A phenylalanine on one helix of bacterial uL29, a protein of the large ribosomal subunit, sits at the centre of this binding site, ringed by side chains from a nanobody (VHH). Every structure and every shift in binding described here is a computational prediction rather than an experimental observation.

Target sequence: MKAKELREKSIEELRNSQTELKEQLFKLRFQKATGQIQNPAKIRMVRRDIARLETILAERLKEAE

Starting nanobody: QVQLVESGGGLVQAGGSLRLSCAASGSTSGIFTMGWYRQAPGKQRELVAAILDSGLAGYGDFVKGRFTISRGNAKNTVYLQMNSLSVEDTAVYYCAAERFIGGGELEQYWGQGTQVTVSS

In silico complex, binder last:
Amino acid sequence: MKAKELREKSIEELRNSQTELKEQLFKLRFQKATGQIQNPAKIRMVRRDIARLETILAERLKEAE
Amino acid sequence: QVQLVESGGGLVQAGGSLRLSCAASGSTSGIFTMGWYRQAPGKQRELVAAILDSGLAGYGDFVKGRFTISRGNAKNTVYLQMNSLSVEDTAVYYCAAERFIGGGELEQYWGQGTQVTVSS
């Protein structure tokens, strides 16, 4: 997910995306822990997306003060 | 640093029930998941159940609907309700937590474990 795409989202949309990404990471990590994961590289990709989204969300919340 | 303290283990007859508790303290903001693993003698540690801060839960295949993980009101405590216990459930049960430490990185924490023994 590109930063430009995230910066076009509202704060509410960013919070919804955060929830979706966290649930995705949970499912992947659970699959890894139970030996059922098909694409381990996906965990790193989702973690990177979470980090990027949290940075952008923090910037937006700071601007709204 | 997150500290995890388990309680509720003990001896129970087959078919019985037991409720485990785990309380987190310390730097608990950013806790992503909390959950339970177990390890029987001579076996590898295995995931029993885990729960997100949103309440989404997952269970190991062997649970088959017998256990339920939940969060307490303050969300720094998790419970594992274990029903229909059998001798195969005998193990040390460990609480575990994962916390975001920045940059998308997770750090994992473990409790000291609580013994669950199921007698026939």
């Amino acid at each position: 997910m590109k930063a430009k795409e995230l910066r076009e989202k509202s704060i509410e949309e960013l919070r919804n995306s955060q929830t979706e990404l966290k649930e995705q990471l949970f499912k992947l990590r659970f699959q890894k822990a139970t030996g059922q994961i098909q694409n381990p590289a996906k965990i790193r990709m989702v973690r990177r997306d979470i980090a990027r989204l949290e940075t952008i969300l923090a910037e937006r919340l700071k601007e709204a003060e | 640093q997150v500290q995890l303290v388990e309680s509720g283990g003990g001896l129970v007859q087959a078919g019985g029930s037991l409720r485990l508790s785990c309380a987190a303290s310390g730097s608990t903001s950013g806790i992503f998941t909390m959950g339970w693993y177990r390890q029987a003698p001579g076996k590898q540690r295995e995931l029993v159940a885990a729960i997100l801060d949103s309440g989404l839960a997952g269970y190991g295949d062997f649970v088959k609907g017998r256990f339920t993980i939940s969060r307490g009101n303050a969300k720094n405590t998790v419970y594992l309700q274990m029903n229909s216990l059998s001798v195969e459930d005998t193990a040390v049960y460990y609480c575990a937590a994962e916390r975001f430490i920045g940059g998308g990185e997770l750090e994992q924490y473990w409790g000291q474990g609580t013994q669950v023994t199921v007698s026939s």

Residues are numbered sequentially along each chain, not by an antibody scheme. The central phenylalanine is target Phe26, enclosed by binder Phe32 and Thr33 in CDR1 and Ala50, Leu52 and Leu56 in CDR2. In the framework, Leu47 rests on target Phe30 and Ala33, and Asp61 hydrogen bonds to target Gln36. CDR3 places Phe100 against target Leu25 and Ile50, and forms salt bridges from Glu98 to target Arg29 and from Glu105 to target Arg47.

Each variant is made from, and compared with, the incumbent, meaning the best design so far.

## Position 105

Changing Glu105 to Leu in CDR3 is expected to make little difference. The salt bridge to target Arg47 disappears and leucine finds no lasting partner, while binder Phe100 gains contact with target Lys22. That charge pair seems dispensable. The starting design remains the incumbent.

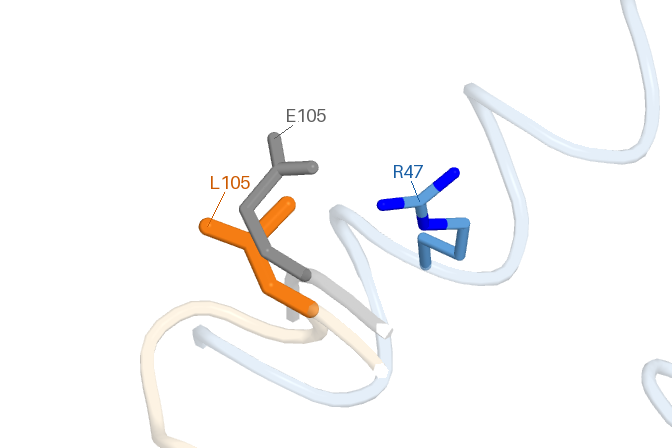
Glu105 to Leu beside target Arg47, with the old side chain gray, the new one orange and the target blue. Dashes in these pictures mark polar contacts in a single prediction; the text counts only contacts that most of the models share.

## Positions 32 and 52

With Phe32 to Leu in CDR1 and Leu52 to Arg in CDR2, the modelled interface deteriorates sharply. In the incumbent, Phe32 lies against target Lys22, Leu25 and Phe26, and Leu52 against Glu23 and Phe26. The variant cannot be placed reliably and is dropped. A long, charged arginine may suit the aromatic centre poorly, but the two effects cannot be separated.

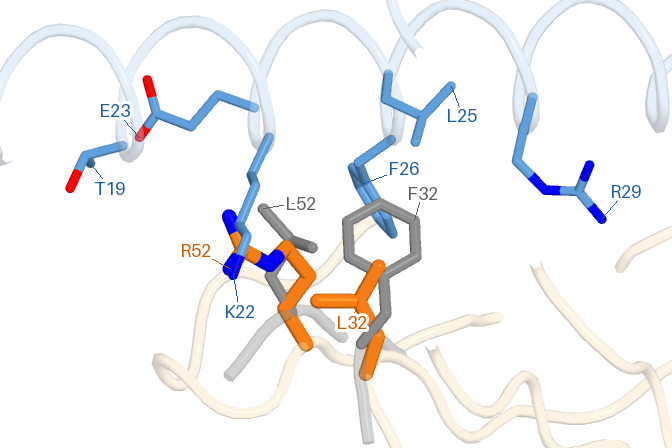
Leu52 to Arg and Phe32 to Leu, with target Thr19, Lys22, Glu23, Leu25, Phe26 and Arg29.

## Positions 57 and 104

Ala57 to Ile in CDR2, together with Gly104 to Trp in CDR3, is expected to hurt badly. Ala57 only grazes target Phe26, whereas the backbone of Gly104 hydrogen bonds to target Arg47. A bulky indole could disturb that close approach, though no trustworthy complex emerges to show it. Neither change is kept.

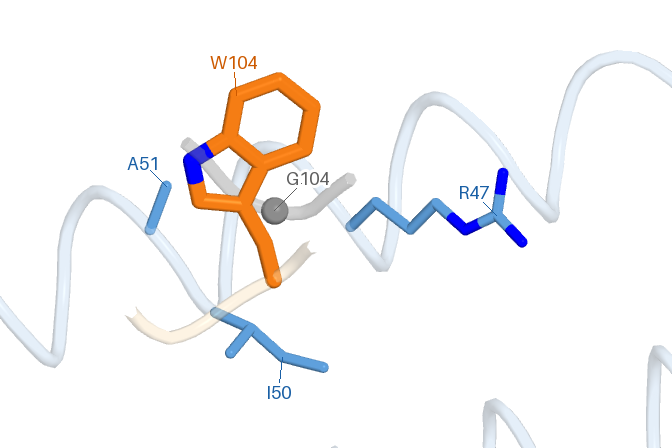
Gly104 to Trp, with target Arg47, Ile50 and Ala51.

## Positions 32 and 104

When Phe32 to Leu is paired with Gly104 to His, the modelled interface deteriorates. This alters both the CDR1 side chain on target Lys22, Leu25 and Phe26 and the CDR3 residue bonded to target Arg47. The new binding geometry is uncertain, so neither change can be singled out. The incumbent stands.

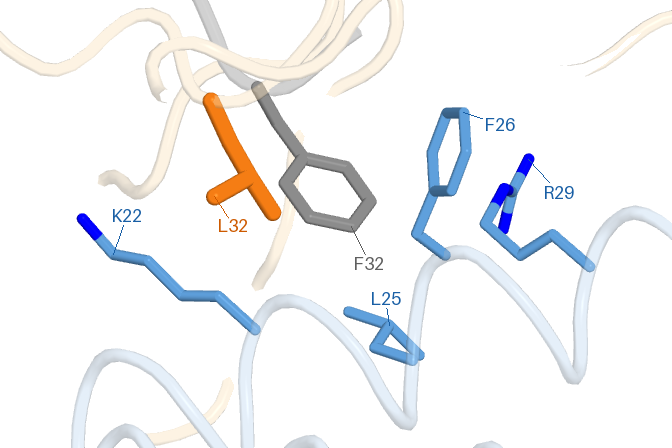
Phe32 to Leu, with target Lys22, Leu25, Phe26 and Arg29.

## Positions 56 and 59

Two CDR2 changes, Leu56 to Asn and Tyr59 to Trp, are expected to hurt. Leu56 covers target Glu23 and Phe26, while Tyr59 just brushes target Phe30. The variant has no dependable placement and is set aside. A polar amide may be a poor substitute for leucine beside an aromatic ring, although the tryptophan could also contribute.

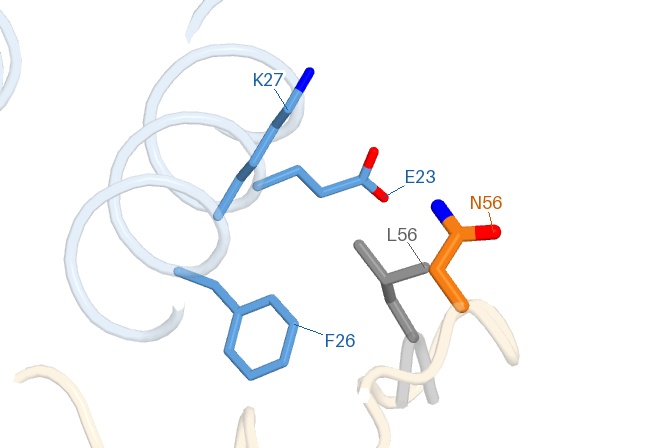
Leu56 to Asn, with target Glu23, Phe26 and Lys27.

## Positions 56 and 57

After Leu56 to Ser and Ala57 to Leu, the modelled interface deteriorates. The new contacts are uncertain, but serine offers much less nonpolar surface to target Phe26, and a leucine one position along apparently does not compensate. Both changes are discarded.

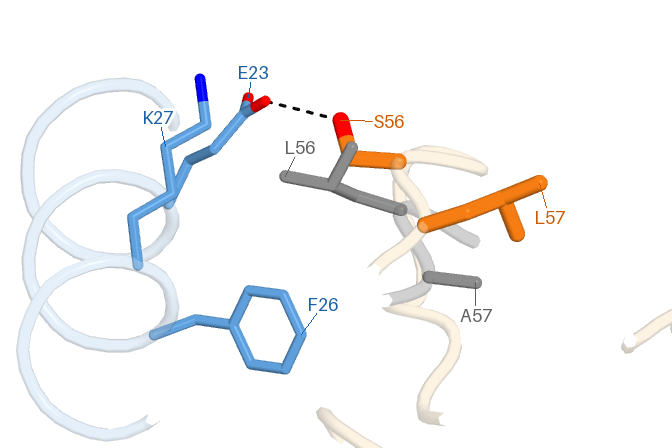
Leu56 to Ser and Ala57 to Leu, with target Glu23, Phe26 and Lys27.

## Position 106

Leu106 to Met in CDR3 is expected to hurt. Either side chain lies along target Arg29, but elsewhere binder Phe32 loses target Leu25 as Phe100 picks up target Lys22. Branched leucine may support the surrounding packing better than flexible methionine. Leu106 stays.

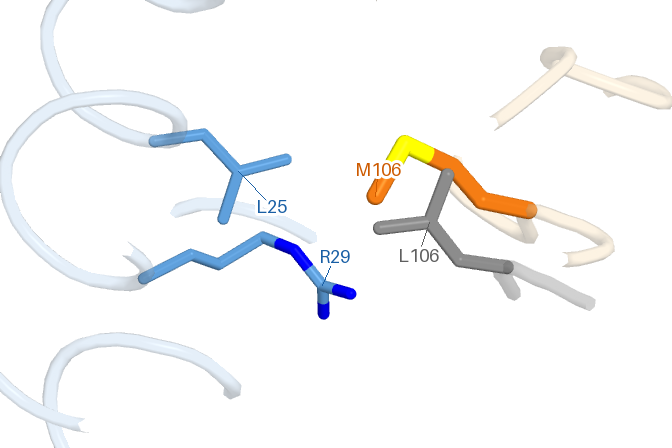
Leu106 to Met, with target Leu25 and Arg29.

## Positions 56 and 57 again

Combining Leu56 to His with Ala57 to Ile makes the modelled interface deteriorate. No convincing arrangement on the target is found, and the incumbent is retained. Three more polar replacements for Leu56 have now fared poorly, suggesting that target Phe26 prefers a hydrophobic neighbour here, though each came with a second change.

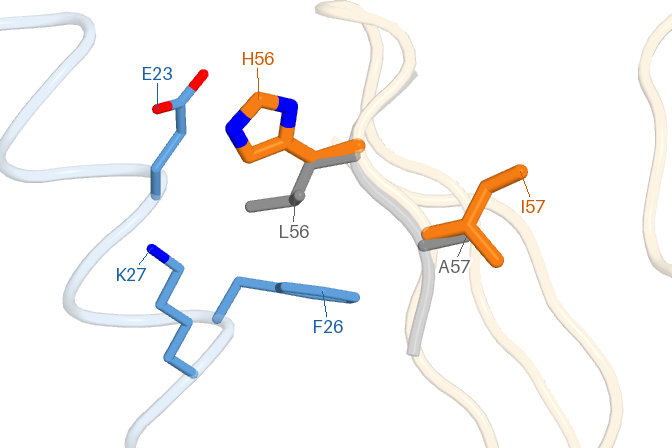
Leu56 to His and Ala57 to Ile, with target Glu23, Phe26 and Lys27.

## Positions 33 and 52

With Thr33 to Ser in CDR1 and Leu52 to Ala in CDR2, the modelled interface improves. Both smaller residues still meet target Phe26. Binder positions 52 and 56 lose target Glu23, and Leu47 loses target Ala33, so the contacts alone do not explain the gain. Perhaps the ring settles more comfortably between shorter side chains. This variant becomes the incumbent.

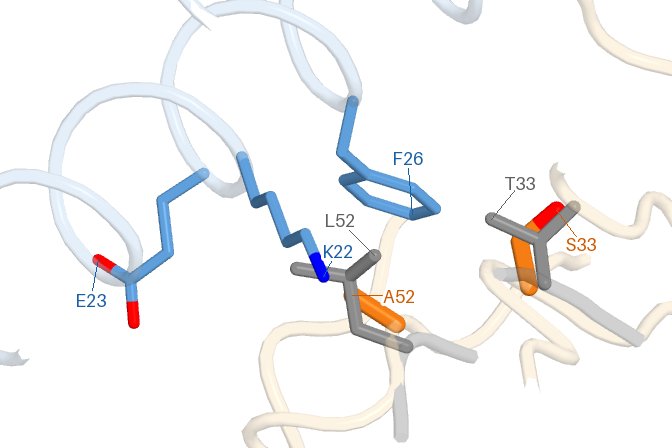
Leu52 to Ala and Thr33 to Ser, with target Lys22, Glu23 and Phe26.

## Position 105 again

Glu105 to Leu, made on the new incumbent, leaves the modelled interface about as good as before. Leucine only skims target Arg47, where glutamate forms a salt bridge. The charge pair thus appears to add little in either background, possibly because water competes for both charges. The change is not carried forward.

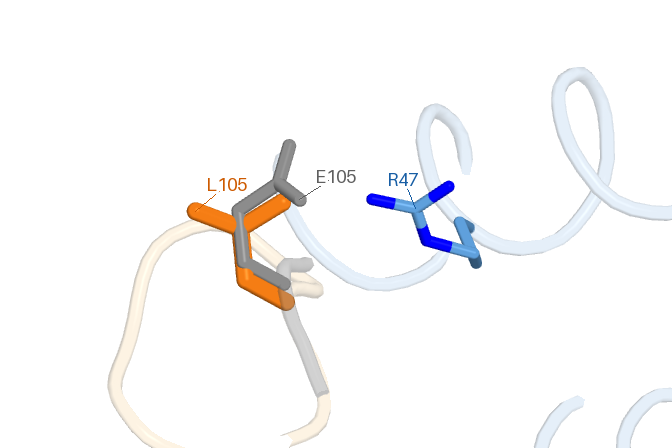
Glu105 to Leu, with target Arg47.

## Position 58

Gly58 to Met in CDR2 is expected to help. Glycine scarcely reaches target Phe26 and Phe30, whereas methionine lies against both rings and Lys27. Binder Leu47 also gains target Thr34. The two phenylalanines are about one helical turn apart, and a pliable nonpolar side chain plausibly fills the space between them. Met58 joins the incumbent.

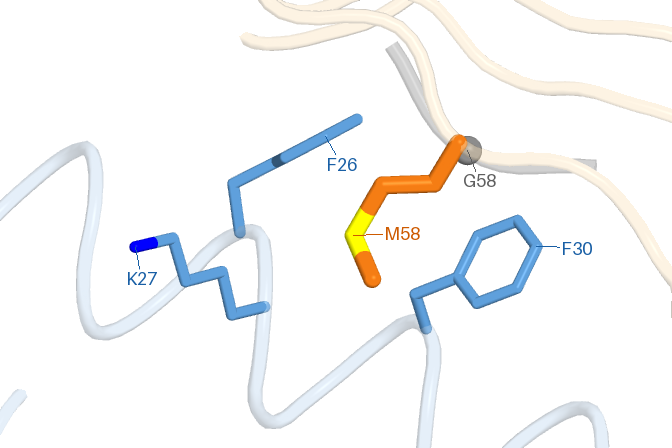
Gly58 to Met, with target Phe26, Lys27 and Phe30.

## Positions 33 and 52 again

Ser33 to Val plus Ala52 to Phe is expected neither to help nor to hurt. Both positions keep target Phe26, and Phe52 also reaches Glu23. Binder Leu47 and Glu98 gain Phe26, and the Gly103 backbone bonds to target Glu54. In exchange, binder Phe32 loses target Leu25 and Phe26, and Leu47 loses Thr34. The added bulk seems merely to redistribute contacts, so Ser33 and Ala52 stay.

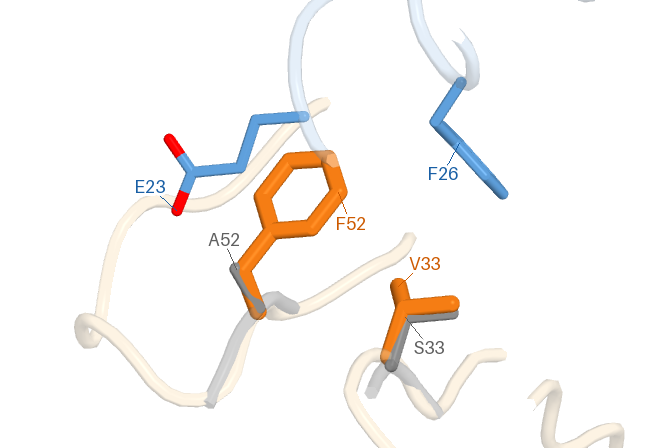
Ala52 to Phe and Ser33 to Val near target Glu23 and Phe26, with the old binder laid onto the new pose.

## Position 57

Ala57 to Pro in CDR2 has essentially no predicted effect. Neither residue holds a contact with the target, although neighbouring Leu56 regains target Glu23. The loop appears to tolerate proline's restricted backbone without benefiting from it. The incumbent keeps alanine.

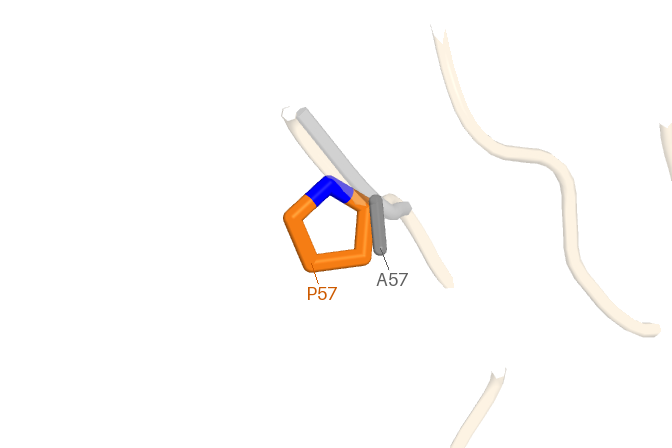
Ala57 to Pro, with no target residue close enough to be drawn.

## Positions 30 and 32

With Gly30 to Asn and Phe32 to Leu in CDR1, the modelled interface improves. Asn30 lightly touches target Lys22, where glycine has no stable contact. Leu32 retains target Lys22, Leu25 and Phe26, and binder Leu56 recovers target Glu23. Both changes are adopted, with the credit unresolved. Leucine can evidently serve at position 32, which hints that its earlier setbacks came from the accompanying changes or the different background.

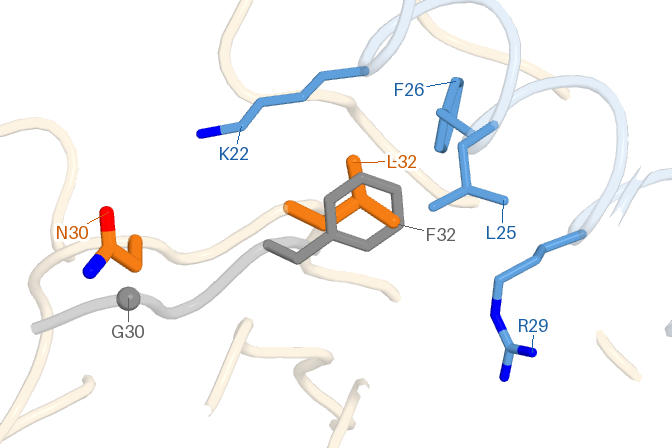
Phe32 to Leu and Gly30 to Asn, with target Lys22, Leu25, Phe26 and Arg29.

## Position 98

Shortening Glu98 to Asp in CDR3 leaves predicted binding about level. Aspartate preserves the salt bridge to target Arg29 but gives up glutamate's packing against it, so that extra packing appears to matter little. Glu98 is retained.

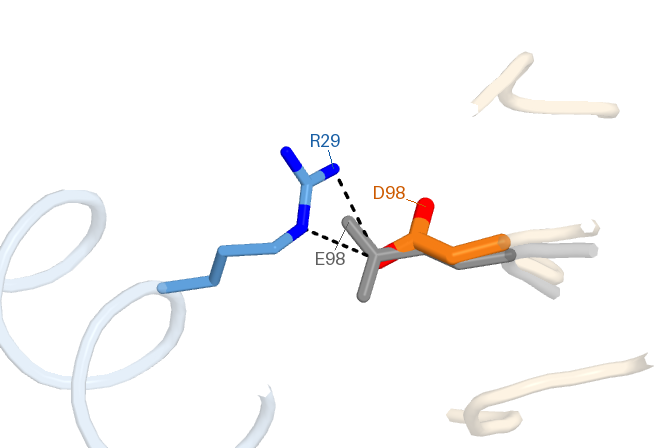
Glu98 to Asp, with target Arg29.

## Positions 58 and 104

Met58 to Phe with Gly104 to Leu is expected to hurt greatly. Phe58 still meets target Phe26, Lys27 and Phe30, and Leu104 keeps the backbone bond to target Arg47 while adding Ala51. The losses lie elsewhere: binder Leu32, Leu47 and Phe100 part from target Phe26, Thr34 and Lys22, respectively. One or both bulkier residues may push the nanobody out of its seat. Neither is kept.

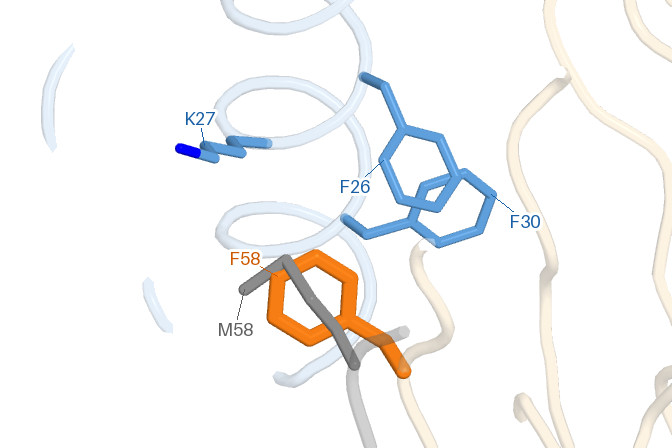
Met58 to Phe, with target Phe26, Lys27 and Phe30.

## Position 100

On changing Phe100 to Pro in CDR3, the modelled interface deteriorates severely. Phenylalanine spans target Lys22, Leu25 and Ile50, and proline holds none of them. Binder Leu32 also loses target Phe26, and Ser54 loses its hydrogen bond to target Glu23. The ring probably anchors CDR3 across two helical segments, and proline may distort the loop as well. Phe100 stays.

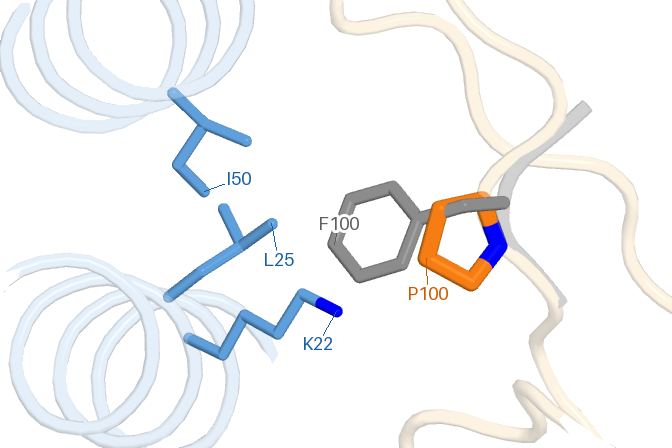
Phe100 to Pro, with target Lys22, Leu25 and Ile50.

## The resulting design

The best design overall carries Gly30 to Asn, Phe32 to Leu, Thr33 to Ser, Leu52 to Ala and Gly58 to Met. Its interface is confidently modelled and predicted to be far better than the starting one.

Final sequence: QVQLVESGGGLVQAGGSLRLSCAASGSTSNILSMGWYRQAPGKQRELVAAIADSGLAMYGDFVKGRFTISRGNAKNTVYLQMNSLSVEDTAVYYCAAERFIGGGELEQYWGQGTQVTVSS

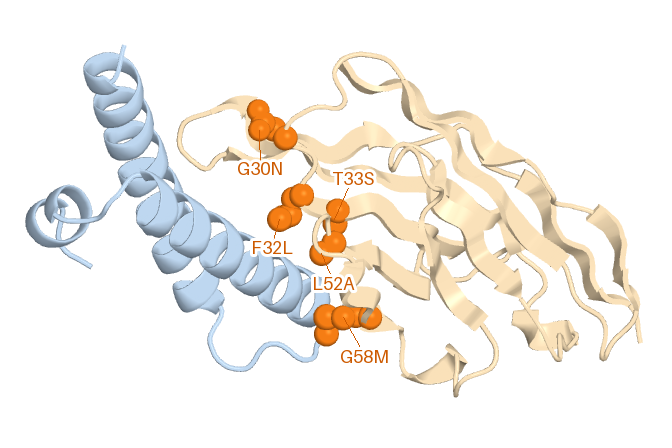
The final complex, with the target pale blue, the binder pale orange and the side chains that differ from the start as orange spheres.

## What this target wants

The predictions favor a mostly nonpolar pocket around target Phe26 and Phe30. On the binder, this means small residues at 33, 50 and 52, leucines at 32, 47 and 56, and methionine at 58, the only change predicted to help in isolation. Larger nonpolar residues at 33 and 52 are tolerated together but bring no gain.

In CDR3, the models favor a large hydrophobic ring at 100, leucine at 106 and glycine at 104, whose backbone bonds to target Arg47. Either acidic residue at 98 can pair with target Arg29, while the salt bridge from 105 appears optional. Binder Ser54 and Asp61 add hydrogen bonds to target Glu23 and Gln36, though their importance is untested.

The predictions argue directly against proline at 100 and methionine at 106. On the weaker evidence of paired changes, they also discourage polar residues at 56, arginine at 52, phenylalanine at 58 and bulky side chains at 104.